# Side-chain replacements in a nanobody against an actinomycete lipoprotein antigen

Target, a lipoprotein antigen from Actinomycetes: MRKPWLVLAVASAAAAACASCSSESPAAPVPEGGLAAGTAHITIDGRDGGTTHQVRCTSQGFSTDIQTGDPDSGVSALVSNGDELSAQSVAIRNLAGFTGNYNAGLGEPDAEVSMIGPTFVITGTATGFRTDAASFTTDGKFTLRVAC

Starting nanobody: QVQLVESGGGSVQAGGSLRLSCAASGKTLRNFVVGWFRQAPGKEREGVAALDIILGKTYYADSVKGRFTVSLDNAKNTVYLQMNSLKPEDTALYYCAAIEIIDLGGFPFLLEEYWGQGTQVTVSA

This is the structural model for those sequences.
């Protein structure tokens, strides 16, 4: 069953515009394990790859193209929601000292994709290299969270 | 098709300096990441420094930060490792390595990696 893009909204019972209030409703709570909209975070082998608010998601048909960060340090991911939610590709550029790619169907175990509310959670293994330890050709187990 | 030739190794006393060179032929290093690695007797090879020529970024192992500096001379197609304040534990066979990366549609793909033959560095107390 495809999971709809739902933003969980819990409206506080803010009765009337109180003059002493900041004139705002409480923001919808972010589900546990999720991220605020427009936020992404990645870890690689448990190393923190950072949080970014530079997130662009483009959906067309059953595909969502996800871009995080910038061309020098960021993630490009393609997620499909046809028969099931899956990751077709994940490219990591210079995050946590790692650069590498995962591509579905190239002999690696398939990446796993799930949702926490509107937040994609994508885990898998990329093949690449590390620049922070000067190691060449290594695997990197990533966990990418992105809320479009 | 790319060849890497290290030079500049030798023996020095602790506190001394050496500059290693990694001269590349066959292709310019424009789309490469170049790394320096070392292997001491009875130990596994470890990375000590790297230069991502594409991003213009340098990386250092904690054990060499502040003492070693990696740089590129584009005209000579050569990467250098300046090693200062040398210690006996820096004694090792030093290798340079390079990996070519191409960018296809915003996706970095790792191509062939190349290794030099190594140059010996010996630091006496």
């Amino acid at each position: 069953m495809r999971k709809p893009w739902l933003v969980l909204a819990v409206a506080s019972a803010a009765a009337a515009a109180c003059a002493s209030c900041s004139s705002e409703s409480p923001a919808a709570p972010v589900p546990e394990g999720g991220l605020a909209a427009g936020t992404a975070h990645i870890t690689i082998d448990g190393r923190d790859g950072g949080t970014t608010h530079q997130v662009r998601c483009t959906s067309q048909g059953f595909s969502t193209d996800i871009q995080t960060g910038d061309p020098d340090s960021g993630v490009s991911a393609l997620v499909s929601n046809g028969d099931e939610l899956s990751a077709q590709s994940v490219a990591i550029r210079n995050l946590a000292g790692f650069t590498g790619n995962y591509n579905a169907g190239l002999g690696e175990p398939d990446a796993e994709v799930s949702m926490i509310g509107p937040t994609f959670v994508i885990t898998g293994t990329a093949t690449g290299f590390r620049t922070d330890a000067a190691s060449f050709t290594t695997d990197g187990k990533f966990t990418l969270r992105v809320a479009c | 098709q790319v060849q890497l030739v290290e030079s500049g190794g030798g023996s020095v006393q602790a506190g001394g300096s050496l500059r290693l060179s990694c001269a590349a032929s066959g292709k310019t290093l424009r789309n490469f990441v170049v790394g320096w690695f070392r292997q001491a007797p009875g130990k596994e090879r470890e990375g000590v420094a790297a230069l991502d020529i594409i991003l213009g970024k340098t990386y250092y192992a904690d054990s060499v930060k502040g003492r070693f500096t990696v740089s590129l001379d584009n005209a000579k197609n050569t990467v250098y490792l300046q090693m200062n304040s040398l210690k006996p534990e820096d004694t090792a066979l030093y290798y340079c390595a390079a990996i070519e990366i191409i960018d296809l549609g915003g996706f970095p793909f790792l191509l062939e990696e190349y290794w030099g033959q190594g140059t010996q560095v010996t630091v006496s107390a």

In the starting model, the site comprised a target loop spanning Gly128 to Thr137 and a neighboring surface that included Ala91, Arg93, Asn94 and Asn101. The nanobody met it through all three CDR loops and framework Phe37. Numbering is sequential along each chain rather than by an antibody convention.

All structures and binding changes were computed, and none was checked by measurement. Each round made replacements in the nanobody and compared the variant with the parent, the best design up to that point.

## Round 1

Tyr59→Pro/Ala97→Phe/Leu110→Phe greatly reduced predicted binding. In the parent, Tyr59 of CDR2 hydrogen-bonded to target Asn94, while Ala97 and Leu110 of CDR3 lay against target Phe136 and Gly128/Phe129, respectively. The variant had no reliable pose. Proline cannot supply that hydrogen bond, and the two added rings may have crowded the target loop.

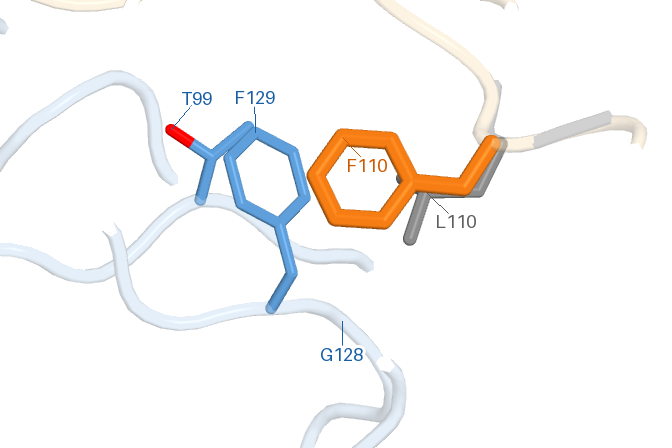
Leu110→Phe overlaid on the parent pose near target Gly128 and Phe129, with the old side chain gray, the new one orange and target residues blue. Throughout, dashed lines are the polar contacts of just the one model drawn; the discussion ignores those that don't recur across predictions.

## Round 2

Leu55→Tyr/Tyr59→Leu/Ile99→Met gave a much poorer predicted binder. Leu55 of CDR2 had rested on target Asp72, Arg93 and Asn94, and Ile99 of CDR3 on target Phe136. No dependable complex emerged, so the lost Tyr59 ring could not be separated from the bulk added at 55 or the more flexible chain at 99.

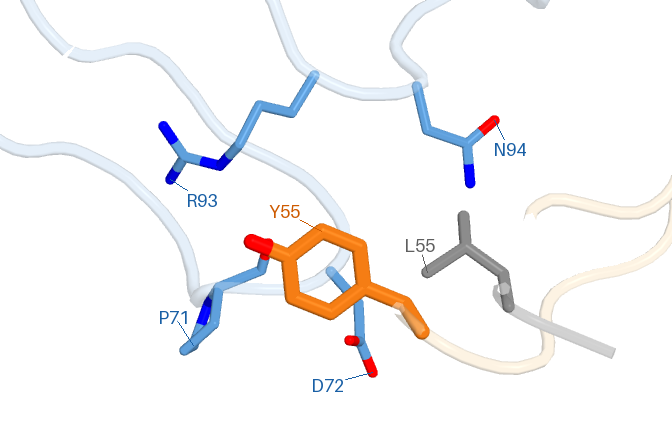
Leu55→Tyr with target Asp72, Arg93 and Asn94.

## Round 3

Ile99→Pro/Phe107→Leu was predicted to be very harmful. These CDR3 residues had covered target Phe136 and Ser76/Ala91, respectively, and the variant could not be placed with confidence. Proline may have distorted the backbone, while leucine offered less surface than the ring it replaced.

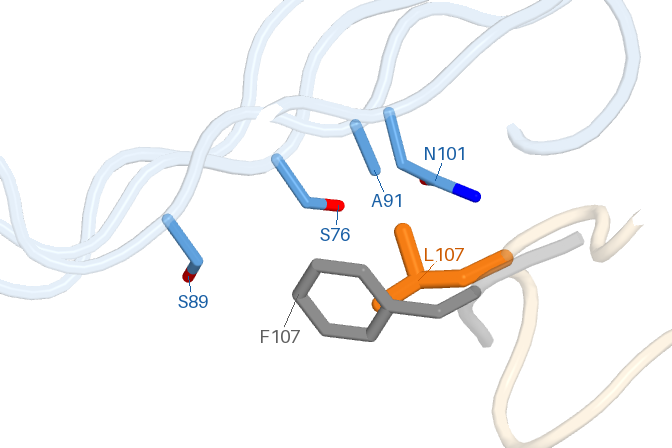
Leu at position 107 (Phe107→Leu), overlaid on the parent pose near target Ser76 and Ala91.

## Round 4

With Asp52→Leu/Ile54→Leu/Leu55→Val, all in CDR2, predicted binding was reduced. Asp52 had formed a salt bridge with target Arg93, which Leu55 also contacted and Ile54 only grazed. The new pose was uncertain, but leucine cannot pair with arginine's charge, which plausibly contributed.

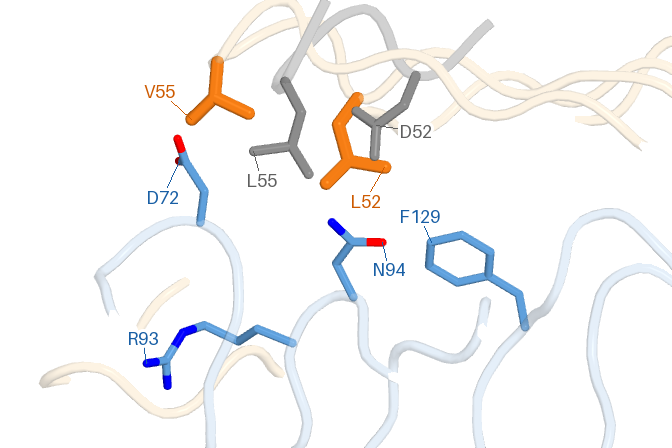
Asp52→Leu and Leu55→Val with target Asp72, Arg93 and Asn94.

## Round 5

Asp52→His/Leu55→Tyr was also a poorer predicted binder, and its placement remained unresolved. Histidine removed the negative charge facing target Arg93, and tyrosine needed more room than leucine beside target Asp72 and Asn94. Either could have been responsible.

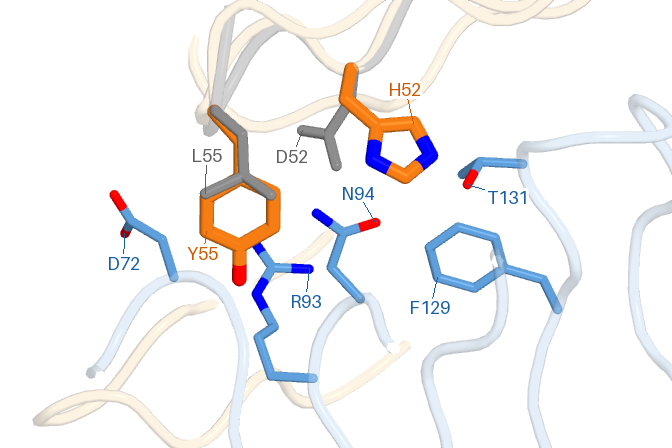
Asp52→His and Leu55→Tyr overlaid on the parent pose near target Asp72, Arg93 and Asn94.

## Round 6

Val34→Ile/Ile101→Ser/Phe109→Leu was predicted to be harmful. Val34 of CDR1 and Phe109 of CDR3 had only brushed target Phe136 and Asn101, respectively, whereas nanobody Ile101 lay against target Phe129. No trustworthy pose was obtained. A small, polar serine may have covered that ring poorly.

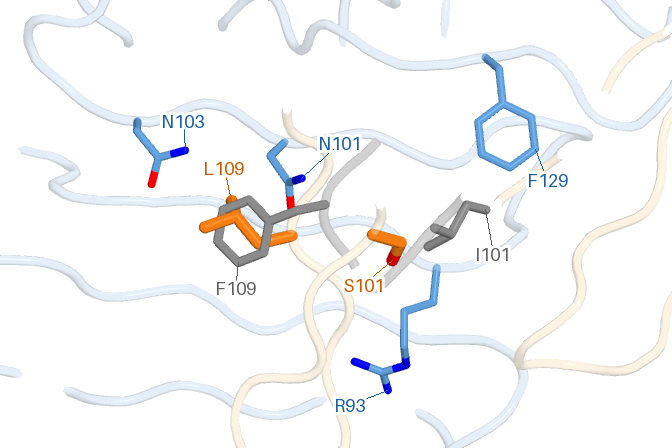
Ile101→Ser and Phe109→Leu with target Asn101 and Phe129.

## Round 7

Leu55→Tyr/Ala97→Ile/Pro108→Thr sharply reduced predicted binding. Pro108 of CDR3 had contacted target Arg93 and Thr99 and made a backbone hydrogen bond to target Asn101. Without a credible pose, its role could not be distinguished from possible crowding by Tyr55, or by Ile97 against target Phe136.

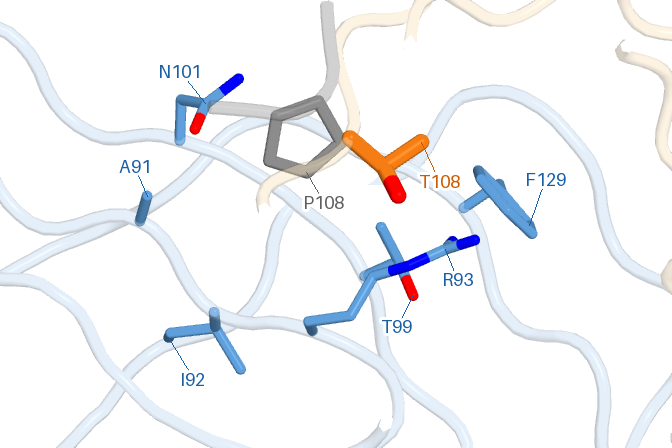
Pro108→Thr overlaid on the parent pose near target Arg93, Thr99 and Asn101.

## Round 8

Gly35→Lys/Leu110→Trp produced a far poorer predicted binder, with no settled binding mode. Gly35 of CDR1 had sat at the edge of target Phe136, and Leu110 against target Gly128 and Phe129. Both replacements added considerable volume, and lysine brought charge toward an aromatic surface, suggesting a poor fit.

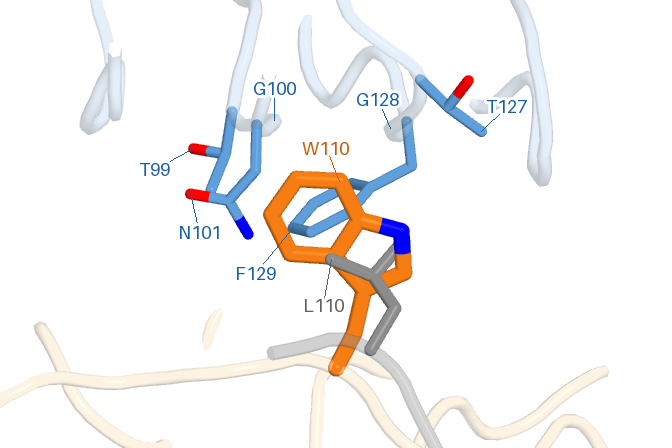
Leu110→Trp overlaid on the parent pose near target Gly128 and Phe129.

## Round 9

For Ile54→Phe/Phe107→Trp/Leu110→Arg, predicted binding was reduced. The variant's contacts could not be established. Larger rings replaced side chains near target Arg93 and Ala91, and a charged arginine replaced the leucine on target Phe129, so both size and polarity were possible causes.

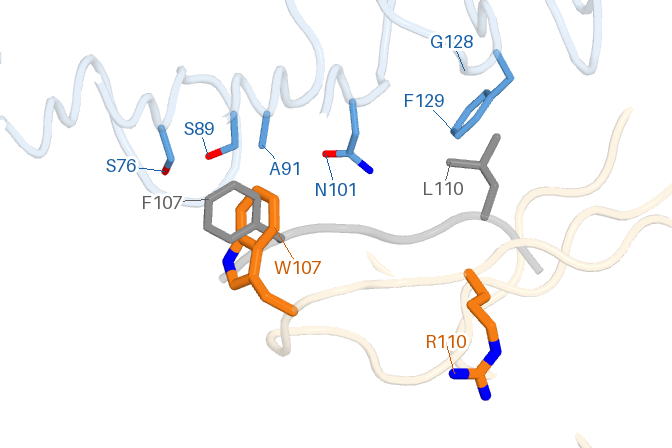
Phe107→Trp and Leu110→Arg overlaid on the parent pose near target Ala91, Gly128 and Phe129.

## Round 10

Leu55→His/Ile99→Glu/Pro108→Glu was predicted to be strongly harmful. All three exchanged nonpolar contact residues for polar ones, and no convincing pose resulted. Burying a carboxylate at 99 against target Phe136 would probably be costly, and any attraction between Glu108 and target Arg93 evidently did not compensate.

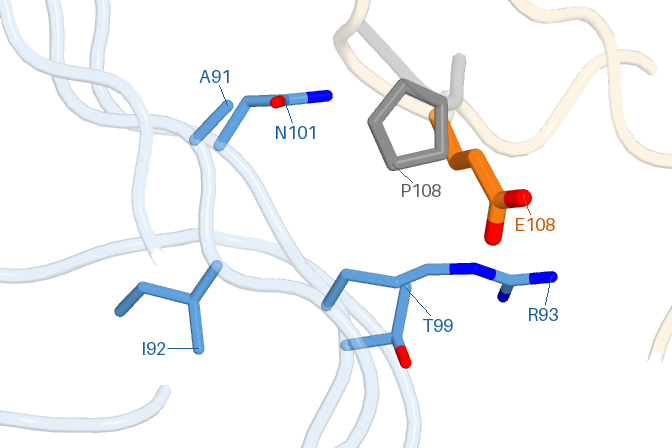
Pro108→Glu overlaid on the parent pose near target Arg93, Thr99 and Asn101.

## Round 11

Asp103→Arg/Pro108→Val, both in CDR3, greatly improved predicted binding. Val108 kept the backbone hydrogen bond to target Asn101 and the contact with target Thr99, but traded target Arg93 for Phe129. A branched hydrocarbon plausibly suited that ring better than the polar threonine or glutamate tried earlier. Asp103 had made no stable contact and Arg103 only skimmed target Phe129, although its contribution was not isolated.

The framework also engaged further: Phe37 reached target Ala133, Arg45 met target Ala134, and Gly47 formed a backbone-to-backbone hydrogen bond with target Ala133. Leu55 lost its contacts with target Asp72 and Asn94. This variant became the parent.

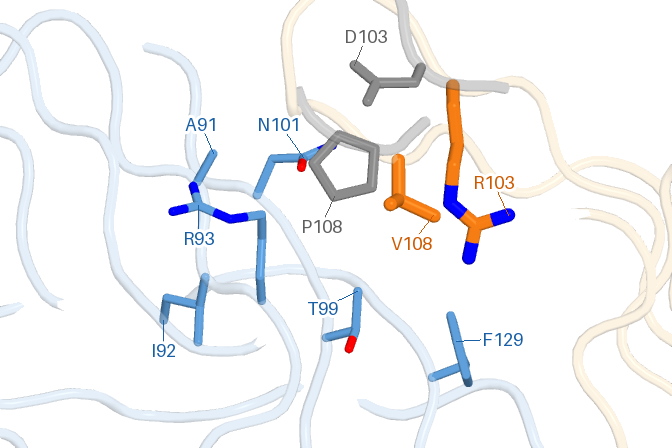
Asp103→Arg and Pro108→Val with target Thr99, Asn101 and Phe129.

## Round 12

Against the new parent, Ala50→Asp/Gly106→Asn was a much poorer predicted binder. Ala50 of CDR2 had nestled against target Thr131 and Phe136, while Gly106 of CDR3 lightly touched target Ala91, Arg93 and Asn101. The variant's pose was unreliable. Aspartate may have been buried unfavorably, or the loop may have needed glycine's flexibility.

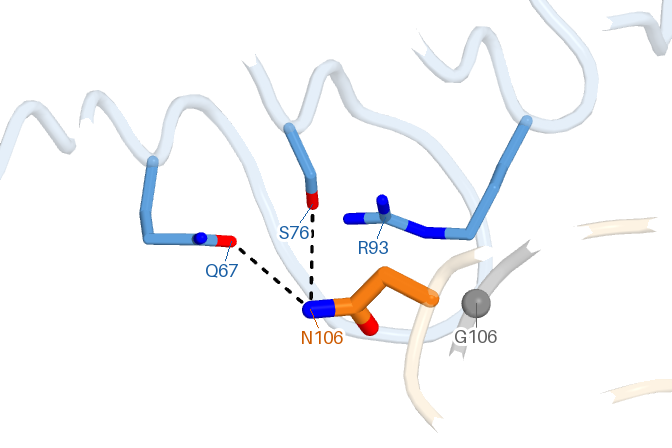
Gly106→Asn with target Gln67, Ser76 and Arg93.

## Round 13

Tyr59→Phe/Ala98→Lys/Gly106→Ala caused a large reduction in predicted binding and left the complex poorly defined. Tyr59 had been resting on target Thr131, and phenylalanine removed only its hydroxyl. A long, charged lysine at CDR3 position 98, on the margin of target Phe136, or the loss of glycine at 106 could equally explain the result.

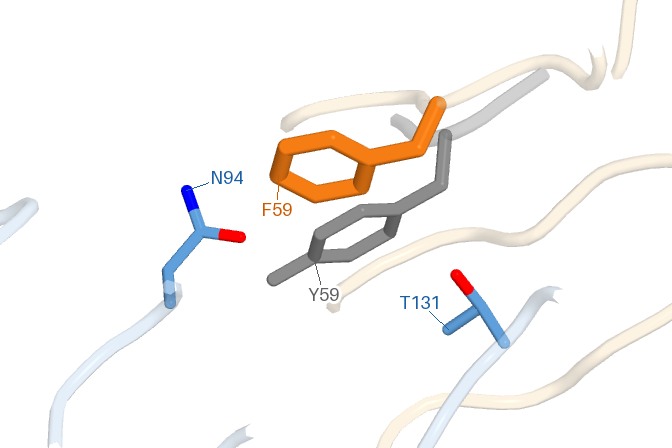
Tyr59→Phe overlaid on the parent pose near target Asn94 and Thr131.

## Round 14

Val34→Ile/Ile99→Leu/Leu110→Ile was predicted to be helpful. Leu99 contacted both target Phe129 and Phe136, where isoleucine had reached only Phe136. Ile110 retained the contacts with target Gly128, Phe129 and Thr137, and position 34 remained marginal to target Phe136. Reshaping hydrophobic side chains with little change in volume may have refined the fit, although no replacement was tested alone.

Elsewhere, Glu44, Lys57 and Tyr59 gained contacts with target Ala134, Asp72 and Asn94, respectively, while Phe37 lost those with target Ala133 to Ser135. All three replacements were carried forward.

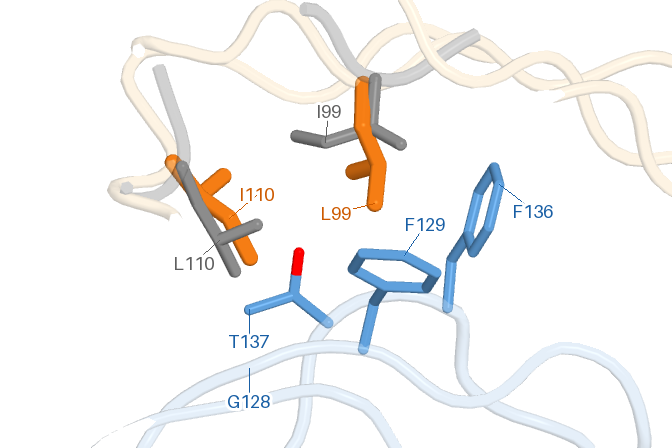
Ile99→Leu and Leu110→Ile with target Gly128, Phe129, Phe136 and Thr137.

## Round 15

Leu99→Ile/Arg103→Glu/Phe107→Leu greatly reduced predicted binding. Ile99 still touched both target phenylalanines, and Glu103 formed a salt bridge with target Arg93 where arginine had had no steady partner. However, Phe107 had spanned target Ser89, Ala91, Asn101 and Asn103, and leucine reached only Ala91 and Asn101. The lost coverage was a plausible cause, and the new salt bridge did not rescue the combination.

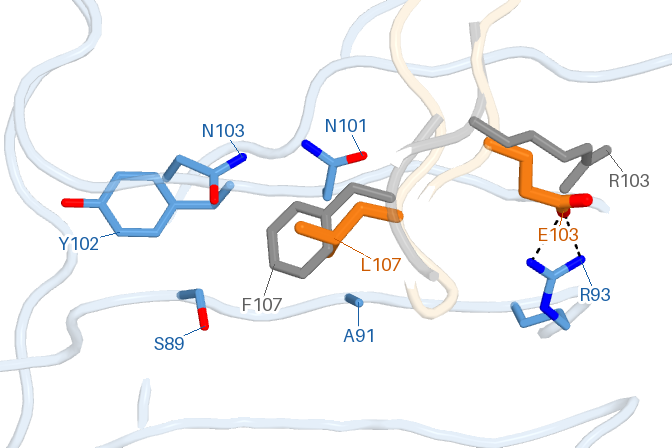
Arg103→Glu and Phe107→Leu with target Ser89, Ala91, Arg93, Asn101 and Asn103.

## Round 16

Ile34→Met/Glu113→Thr was predicted to be very harmful. Glu113 of CDR3 had hydrogen-bonded to target Thr137, a partner the shorter threonine might not reach. Ile34 had made little contact, though methionine could have disturbed the nanobody's own packing. The modelled pose was too uncertain to decide between these explanations.

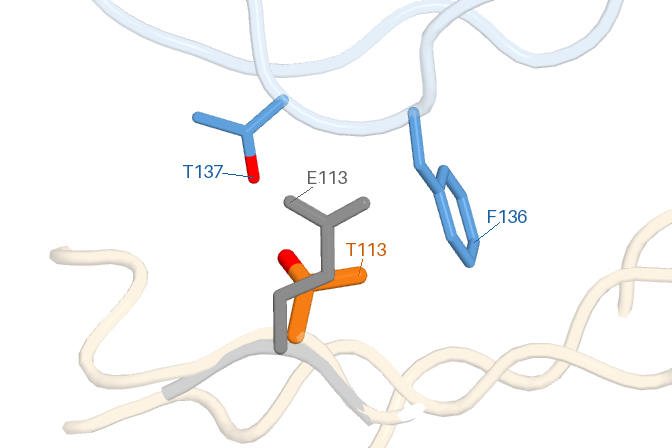
Glu113→Thr overlaid on the parent pose near target Phe136 and Thr137.

## Round 17

Val33→His/Tyr59→Asp gave a far poorer predicted binder that could not be positioned reliably. Val33 of CDR1 had contacted target Phe129 and Phe136, and Tyr59 had lain on target Asn94 and Thr131. Histidine probably fitted the aromatic patch poorly, while aspartate lacked tyrosine's broad surface.

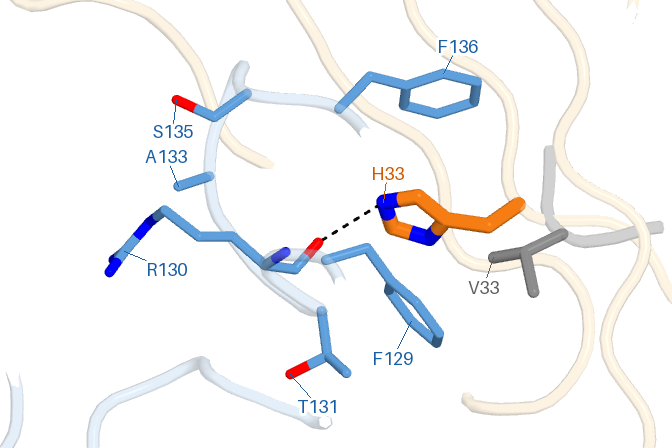
Val33→His with target Phe129, Thr131 and Phe136.

## Final design and what the predictions favor

The best design came from round 14 and carried Val34→Ile/Ile99→Leu/Asp103→Arg/Pro108→Val/Leu110→Ile. It was a much better predicted binder than the starting nanobody, with an interface modelled at moderate confidence.

Final sequence: QVQLVESGGGSVQAGGSLRLSCAASGKTLRNFVIGWFRQAPGKEREGVAALDIILGKTYYADSVKGRFTVSLDNAKNTVYLQMNSLKPEDTALYYCAALEIIRLGGFVFILEEYWGQGTQVTVSA

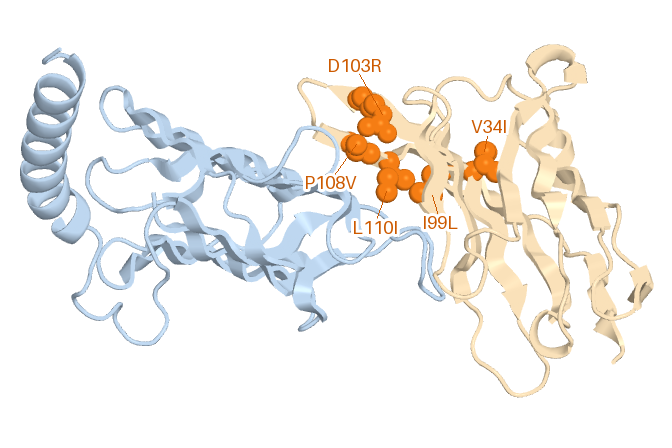
The final complex, with the target pale blue, the nanobody pale orange and side chains differing from the start as orange spheres.

The predictions favor compact aliphatic side chains around target Phe129 and Phe136, supplied by nanobody Val33, Ala97, Leu99, Val108 and Ile110. They also favor retaining Phe107 across the target strands, Phe37 on target Phe136, Tyr59 against target Asn94 and Thr131, and a small Ala50 beside target Thr131. Hydrogen bonds complete the modelled interface: the Val108 backbone to target Asn101, Glu113 to target Thr137, and framework Arg45 and Gly47 to the target backbone at Ala134 and Ala133.

The predictions argue against adding bulk or charge around the two target phenylalanines, replacing Tyr59 or Gly106, or giving up the Phe107 ring, even alongside a new salt bridge. Because every round combined replacements, these preferences remain inferences about individual positions.